The target was a DUF2653 domain-containing protein from Paenibacillus, possibly a single domain of it, with the sequence: MRIQFDEQDIIDSVCVAIAARVNRGQVEGSEPQHVNDISLFFEETKGFSARGRLHYQEYFLNQQELIDAVALYLSAYYSFNAGRLLINLSWDEVAKKFSGEITVER

The starting binder was a 118-residue nanobody (VHH) with the sequence: QWQLVESGGGLVQAGGSLRLSCTASGFTSSDYNNGWYRQTAGNEREWVAYIFVHGATAYADSVKGRFTISRDNAKNTVYLQMNSLKPEDTAVYYCATADIITYRPISWGQGTPVTVSS

Predicted complex (target, then binder):
Amino acid sequence: MRIQFDEQDIIDSVCVAIAARVNRGQVEGSEPQHVNDISLFFEETKGFSARGRLHYQEYFLNQQELIDAVALYLSAYYSFNAGRLLINLSWDEVAKKFSGEITVER
Amino acid sequence: QWQLVESGGGLVQAGGSLRLSCTASGFTSSDYNNGWYRQTAGNEREWVAYIFVHGATAYADSVKGRFTISRDNAKNTVYLQMNSLKPEDTAVYYCATADIITYRPISWGQGTPVTVSS
């Protein structure tokens, strides 16, 4: 099975990850709707990254943390076994859009 | 070299609670992702709970709200607190260390049996 994430799906994943980080790792009871100022970045040598703001504090995600955010989003909201996920992030230089492809292994 | 040893399984009545422990040796479990799985005879191992290296947790639908995964880094131990147990939770429970890049299990314990009687 393959799941396609558009840029908003990745942004939503960042929101959930930051809110959970502030809520002792727990998605349940966290407030991802209060995470704002989300930016996604790609640099050819350093890879993907993200930033967001929660309660006047900035949070940064490196590439592995951003991939973890997508895994967390799928695992926490849709109960996917993270060990069955292959997550590939992409940057479209022409469209200036981020995306993700998740392969769910059987 | 790498070892995971589960304990805390046993026989319990429905509605009861158990806490499973998984102690690692030969490596630091908090440097990895960790998970709990369970298996009944003739079936594949079923994922139960996951804790990411950064502390976030996730659960299978069948255990959400009843089970809690946690770590004690000082003891190199991962726990599964199982509350409101049902006969359907009867299984051999396995802990696993999982790769932080692929999330796939790379080391398993030998398992601890849990039986929930009605």
């Amino acid at each position: 099975m393959r799941i396609q994430f558009d840029e908003q799906d990745i942004i939503d994943s960042v929101c959930v990850a930051i809110a959970a980080r502030v809520n002792r790792g727990q998605v349940e009871g966290s407030e991802p709707q209060h995470v704002n100022d989300i930016s996604l970045f790609f640099e050819e040598t350093k890879g993907f990254s993200a930033r967001g703001r929660l309660h006047y504090q900035e949070y940064f995600l490196n590439q592995q943390e951003l991939i973890d955010a997508v895994a967390l989003y799928l695992s926490a909201y849709y109960s996917f076994n993270a060990g069955r996920l292959l997550i590939n992030l992409s940057w479209d230089e022409v469209a200036k859009k981020f995306s993700g492809e998740i392969t769910v292994e059987r | 070299q790498w070892q995971l040893v589960e304990s805390g399984g046993g026989l319990v009545q429905a509605g009861g609670s158990l806490r499973l422990s998984c102690t690692a040796s030969g490596f630091t479990s908090s440097d990895y992702n960790n998970g709990w799985y369970r298996q009944t005879a003739g079936n594949e191992r079923e994922w139960v709970a996951y804790i990411f290296v950064h502390g976030a947790t996730a659960y299978a639908d069948s255990v959400k709200g009843r089970f809690t995964i946690s770590r004690d880094n000082a003891k190199n131990t991962v726990y599964l607190q199982m509350n409101s147990l049902k006969p359907e939770d009867t299984a051999v429970y396995y802990c696993a260390t999982a790769d932080i890049i692929t999330y796939r299990p790379i080391s398993w314990g030998q398992g601890t049996p849990v039986t929930v009687s009605s």

The site centred on a helical stretch of the target running from Q64 to A76 and the residues that follow it, S79 to G83, with further contacts at the loop residues G25 and E105. The nanobody met this surface with CDR2, CDR3 and part of its framework. Residues are numbered sequentially along each chain, without an antibody numbering scheme.

Each round made one swap in the binder and compared the variant with the parent sequence, meaning the best design up to that point. All structures and binding effects were computed rather than measured, and may be in error.

## Round 1: Y103F

Binder Y103, in CDR3, hydrogen-bonded to target Q64 and D68 and lay against I67, D68, A71 and A82. With Y103F in place, predicted binding fell sharply, and the starting design remained the parent sequence. The variant could not be placed reliably on the target. Since phenylalanine lacks only the hydroxyl, a polar group on this ring probably mattered.

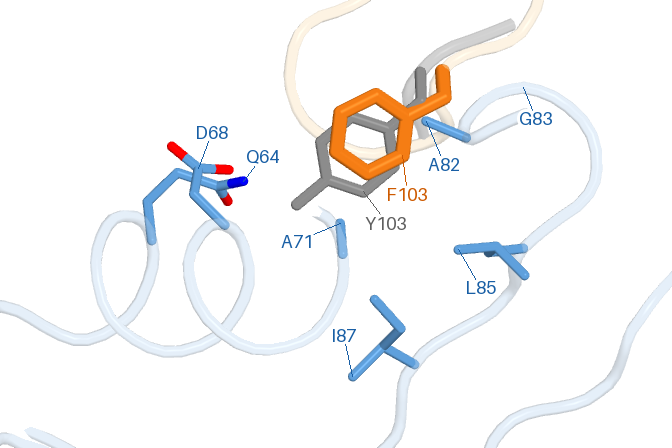
Y103F laid onto the parent's pose, with the old side chain in gray, the new one in orange and target residues, including Q64, D68 and A71, in blue. Only one of the repeated predictions is pictured each time, with dashes for its possible hydrogen bonds; some don't hold up in repeat predictions, and the text doesn't count them.

## Round 2: F52D

In CDR2, binder F52 rested on target A71, L72 and A82. The F52D variant was expected to bind far more weakly than the parent sequence and was set aside. No dependable pose emerged, but aspartate would bring a negative charge to a largely nonpolar patch, close to the like charge of target D68.

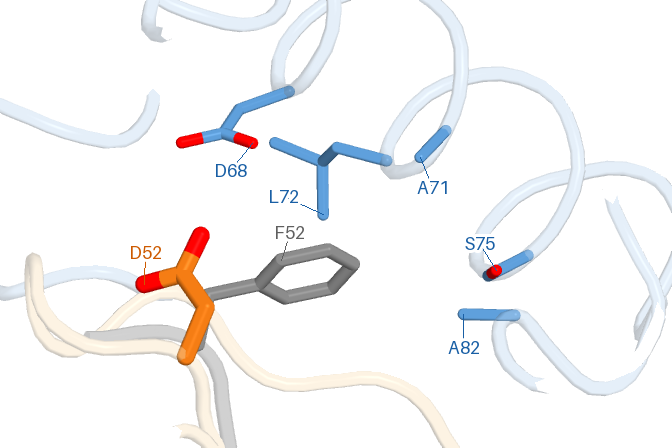
F52D overlaid on the parent's pose, with target D68, A71, L72, S75 and A82.

## Round 3: Y103H

Y103H put a smaller, nitrogen-containing ring in place of the binder tyrosine that bonded to target Q64 and D68. The predicted result was greatly improved binding, and the variant became the parent sequence.

H103 kept a hydrogen bond to target D68, lay against G83 and bonded to the backbone of L85. Elsewhere, binder Y37 gained a hydrogen bond to target N81, while binder Y59 and K64 lost theirs to target S79. Histidine's ring nitrogens may have suited it to bridging the helix and the neighbouring strand, although the more distant changes could also have contributed.

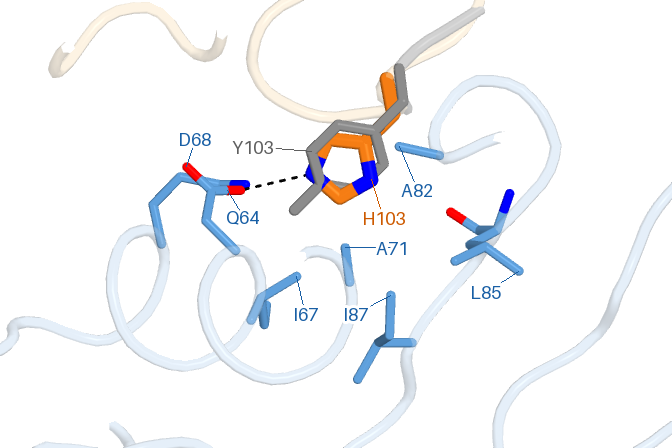
Y103H among target Q64, I67, D68, A71, A82, L85 and I87.

## Round 4: F52K

In the new parent sequence, binder F52 touched target D68, A71 and L72. F52K was predicted to reduce affinity severely and was not kept. The lysine variant had no trustworthy bound structure. Any attraction to target D68 apparently could not repay the loss of a flat, nonpolar ring against the helix.

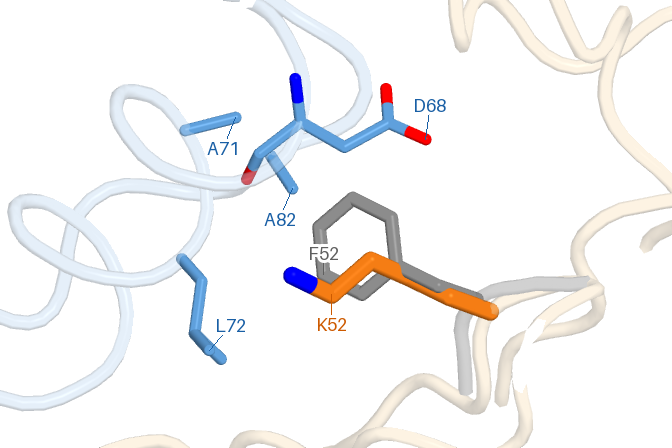
F52K laid onto the parent's pose beside target D68, A71, L72 and A82.

## Round 5: F52L

F52L replaced the binder ring lying on target D68, A71 and L72 with a branched hydrocarbon. The computed affinity trailed that of the parent sequence by a wide margin, so F52 stayed. Leucine's contacts were uncertain, but the result suggested that hydrophobic character alone was not enough here.

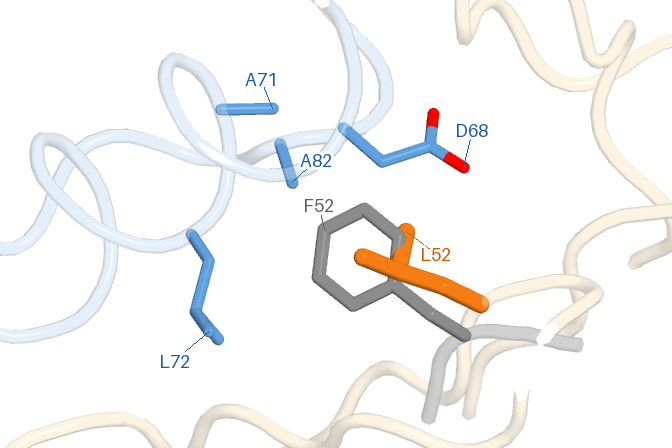
F52L with target D68, A71, L72 and A82.

## Round 6: F52Y

F52Y retained the binder ring that met target D68, A71 and L72 and added a hydroxyl at its tip. With this swap in place, predicted binding dropped steeply, and the parent sequence stood. No reliable pose showed why. The hydroxyl may have lacked room, or been buried without a hydrogen-bonding partner to replace water.

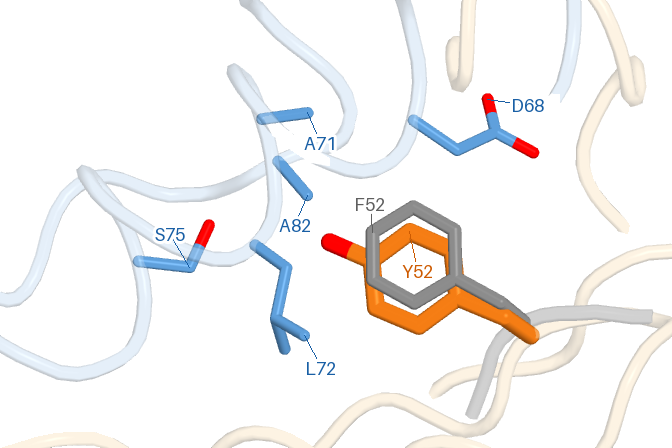
F52Y superimposed on the parent's pose, with target D68, A71, L72, S75 and A82.

## Round 7: F52I

F52I exchanged the same CDR2 ring, seated on target D68, A71 and L72, for a side chain that branches next to the backbone. The variant was expected to bind much more weakly than the parent sequence and was dropped. Its placement was unresolved, though isoleucine plausibly lacked the reach and flat face needed to cover this patch.

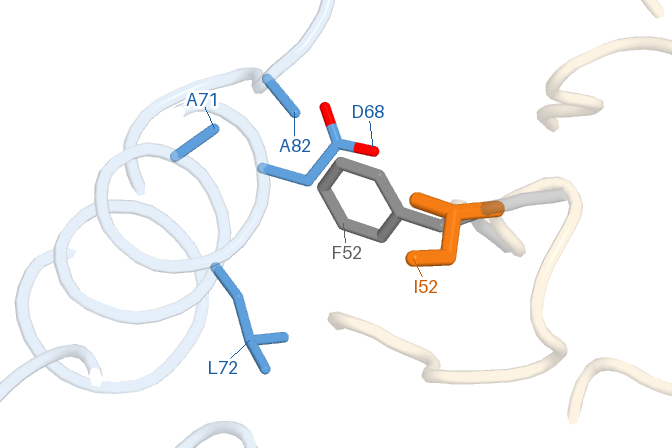
F52I laid onto the parent's pose near target D68, A71, L72 and A82.

## Round 8: F52M

F52M offered target D68, A71 and L72 a long, flexible, nonpolar chain in place of the binder's phenylalanine. The prediction came down to much poorer binding, leaving the parent sequence unchanged. No convincing complex was obtained. Methionine often adapts to hydrophobic surfaces, so the loss pointed to a need for the ring's particular shape and rigidity.

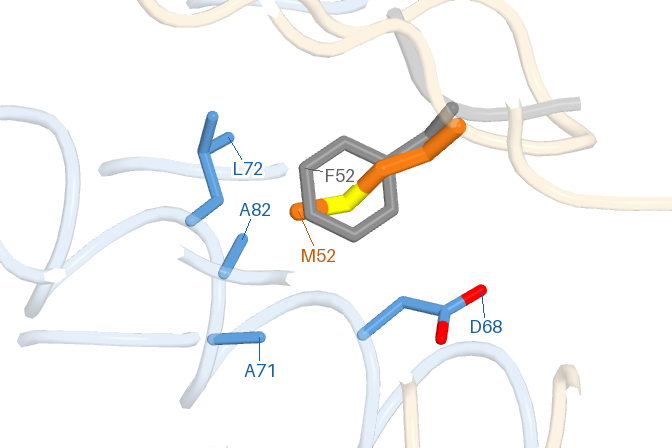
F52M beside target D68, A71, L72 and A82.

## Round 9: F52Q

F52Q placed a neutral amide where the binder's phenylalanine contacted target D68, A71 and L72. It was predicted to reduce affinity greatly and was not carried forward. The binding geometry remained uncertain, but glutamine presumably gave up the ring's packing while adding a polar group that is costly to bury.

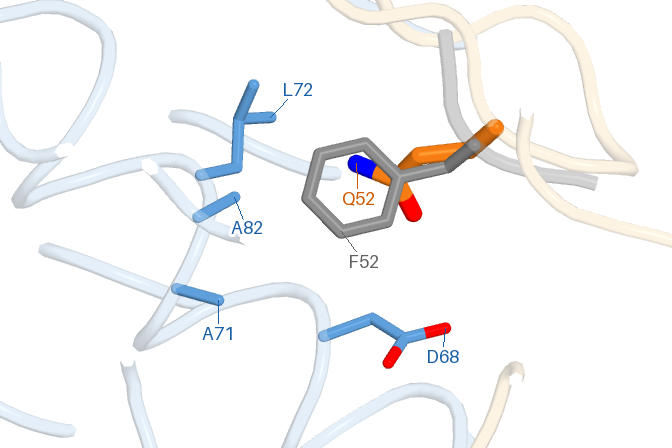
F52Q overlaid on the parent's pose, with target D68, A71, L72 and A82.

## Round 10: R104K

Binder R104, in CDR3, formed a salt bridge with target E105, and R104K kept the positive charge on a shorter side chain. The predicted affinity roughly equalled that of the parent sequence, which was retained.

K104 only grazed target G83 and E105, while binder P105 came to rest on target G83. Either the salt bridge contributed little, as is common for exposed ion pairs, or the new proline contact offset its loss.

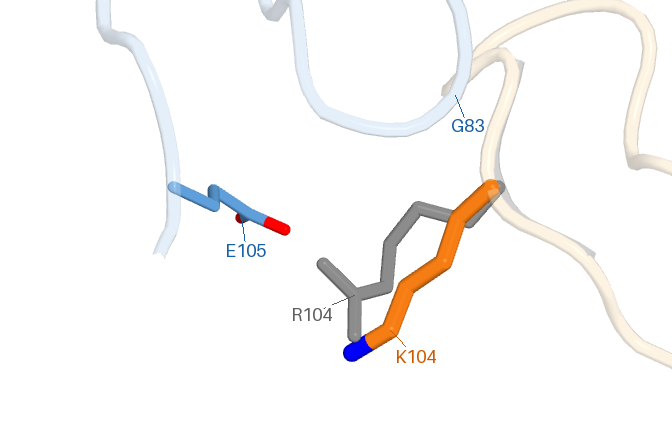
R104K with target G83 and E105.

## Round 11: A56L

Binder A56, in CDR2, touched only target L72. With A56L in place, predicted binding rose, and the variant became the parent sequence, now carrying Y103H and A56L.

L56 kept the contact with target L72 and extended to A17, A20, R21 and G25. Binder P105 also settled against target G83. Leucine probably filled space between the target's helices that alanine's methyl group had left open, burying more nonpolar surface.

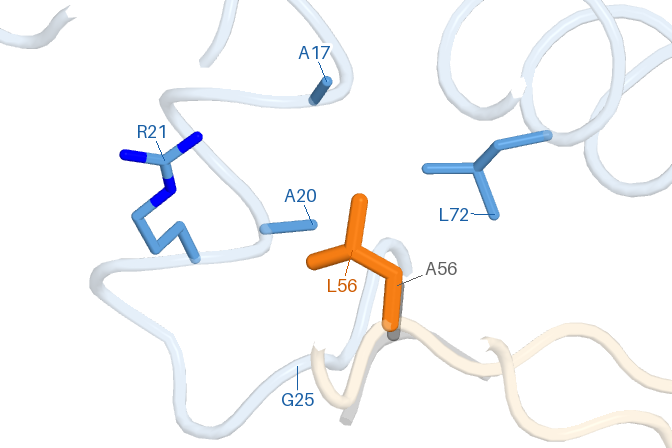
A56L among target A17, A20, R21, G25 and L72.

## Round 12: R104W

In this parent sequence, binder R104 paired with target E105 and hydrogen-bonded to the backbone of target R106. The R104W variant was expected to bind far more weakly and was discarded.

W104 lay against target R84, E105 and R106 but made neither polar interaction, and binder T57 lost a hydrogen bond to target Q26. Given that lysine had been tolerated without a salt bridge, the likelier cause was the loss of positive charge or the arrival of a rigid, bulky ring at this polar edge.

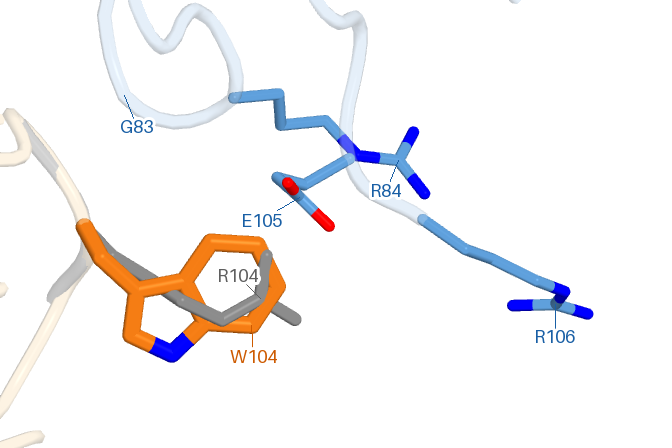
R104W with target G83, R84, E105 and R106.

## Round 13: Y50R

Binder Y50, in CDR2, covered target A82 and G83. For Y50R, the computed verdict was much poorer binding, and tyrosine was kept. The variant found no well-defined position on the target. Alanine and glycine present a shallow surface that probably suited an aromatic face and offered no countercharge to arginine.

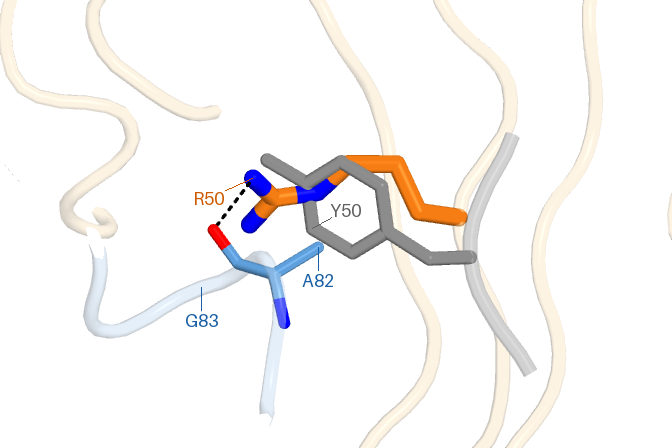
Y50R beside target A82 and G83.

## Round 14: F52V

F52V put a small, branched side chain at the binder position that packed against target D68, A71 and L72. It was predicted to reduce affinity sharply, and the parent sequence was unchanged. Its contacts could not be assigned with confidence. Valine was probably too short and, like the other aliphatic replacements, unable to reproduce the ring's fit.

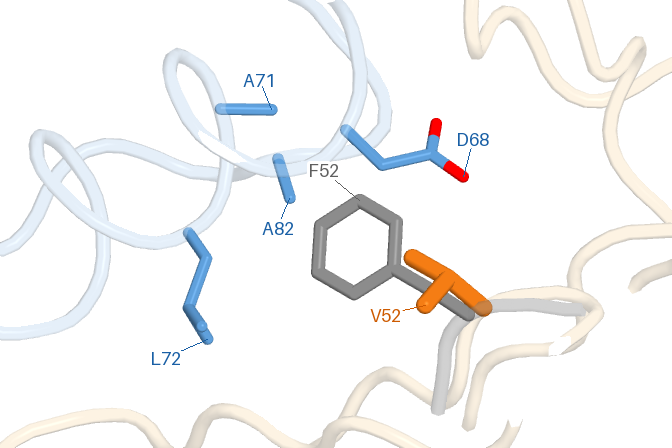
F52V with target D68, A71, L72 and A82.

## Round 15: H103Q

Binder H103 linked target D68 to the backbone of target L85 while resting on G83. The predicted affinity of H103Q fell far short of that of the parent sequence, so histidine remained.

There was no reliable model of the new contacts. Glutamine can mimic some of histidine's hydrogen bonding, but it is more flexible and has no ring. Taken with the tyrosine and phenylalanine results, this suggested that the position needed both a ring and suitably placed polar atoms.

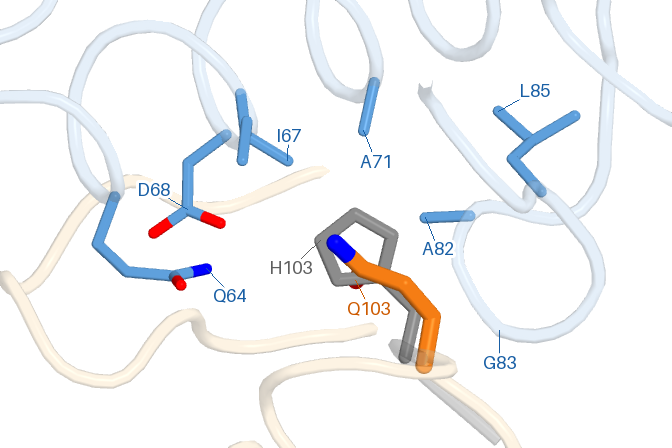
H103Q among target Q64, I67, D68, A71, A82, G83 and L85.

## Round 16: I100Y

Binder I100, in CDR3, hydrogen-bonded to target Q64 through its own backbone. With I100Y in place, modelled binding fell heavily, and the swap was not adopted. No credible pose resulted, and a backbone contact does not explain such sensitivity to the side chain. The larger residue may have disturbed the shape of the loop.

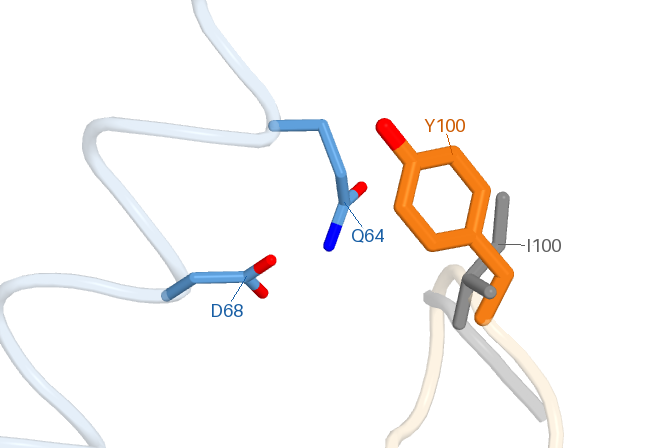
I100Y near target Q64 and D68.

## Round 17: T57A

Binder T57, in CDR2, was joined backbone to backbone with target G25, and also hydrogen-bonded through its side chain to the G25 backbone and to target Q26. The T57A variant was expected to bind more tightly than the parent sequence and took its place, adding this swap to Y103H and A56L.

A57 retained only the bond between the backbones, so the contacts did not account for the gain. Possibly the threonine's other bonds barely repaid the cost of shedding water, and a smaller side chain let the loops meet more comfortably.

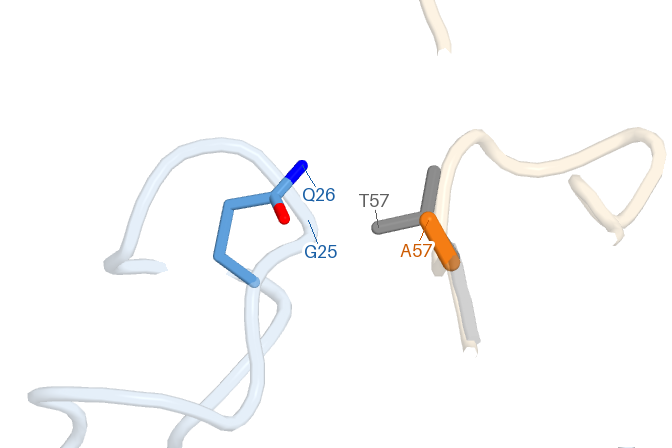
T57A with target G25 and Q26.

## Round 18: H54T

Binder H54, in CDR2, leaned on target E65, and H54T replaced it with a smaller polar residue. On balance, predicted binding was essentially unaffected, and the parent sequence kept its histidine. T54 made only glancing contact with target E65, which implied that the original packing added little.

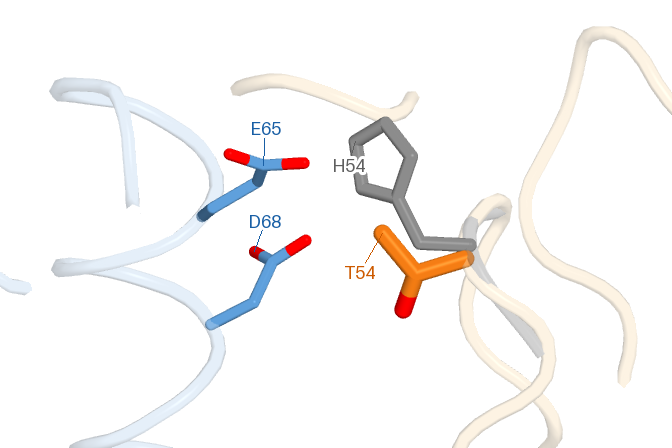
H54T beside target E65 and D68.

## Round 19: A57Y

Binder A57 held target G25 through a backbone hydrogen bond alone. A57Y was predicted to reduce affinity relative to the parent sequence, and alanine stayed.

Y57 preserved that bond and lay against target G25 and Q26, but binder Y59 lost its hydrogen bond to target Q26. The ring may have crowded this loop at its neighbour's expense, consistent with alanine also having ranked above threonine.

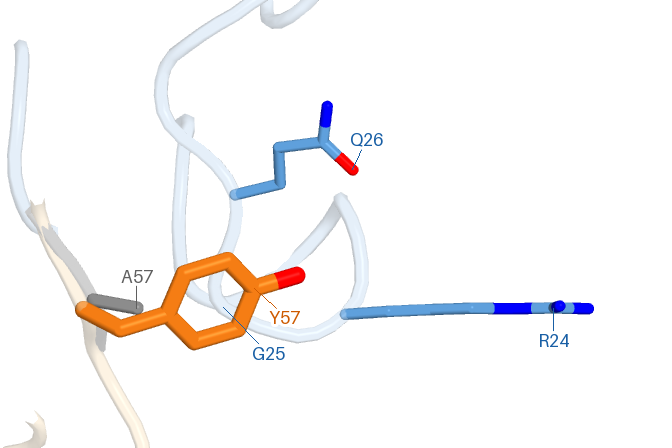
A57Y with target R24, G25 and Q26.

## The resulting design and the target's preferences

The best design of the series carried A56L, T57A and Y103H. It was predicted to bind far better than the starting nanobody, and its interface was modelled with confidence.

Its sequence was: QWQLVESGGGLVQAGGSLRLSCTASGFTSSDYNNGWYRQTAGNEREWVAYIFVHGLAAYADSVKGRFTISRDNAKNTVYLQMNSLKPEDTAVYYCATADIITHRPISWGQGTPVTVSS

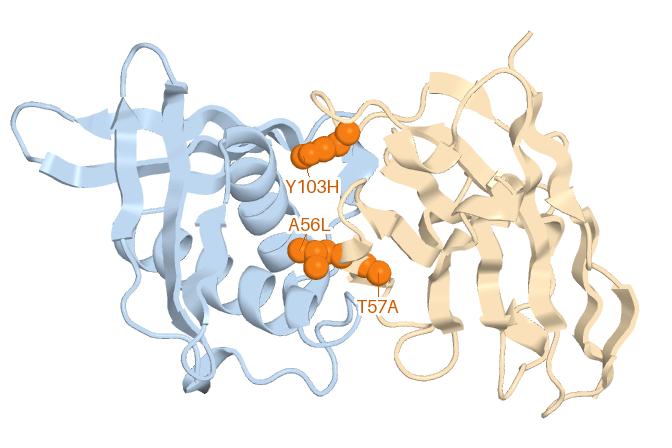
The whole final complex, with the target in pale blue, the binder in pale orange and the side chains changed by A56L, T57A and Y103H as orange spheres.

The predictions favoured an interface built around binder positions 52 and 103. Position 52 called for phenylalanine against target D68, A71 and L72, since every charged, polar or aliphatic replacement tried, and even tyrosine, fared far worse. Position 103 called for a ring able to hydrogen-bond, with histidine preferred as it spanned target D68 and the L85 backbone. Binder Y50, over target A82 and G83, and binder I100 were also best retained, although each was compared with only one alternative.

Around this core, the predictions favoured a larger hydrophobic side chain, leucine, at binder position 56, reaching from target L72 towards A17 and A20. Next door at position 57 they favoured a small one, with the backbone making the bond to target G25. Binder position 104 accepted either arginine or lysine near target E105, and position 54 either histidine or threonine. The binder changes to avoid were replacing F52, removing the ring or its polarity at 103, placing arginine at 50, and introducing bulky aromatics at 57, 100 or 104.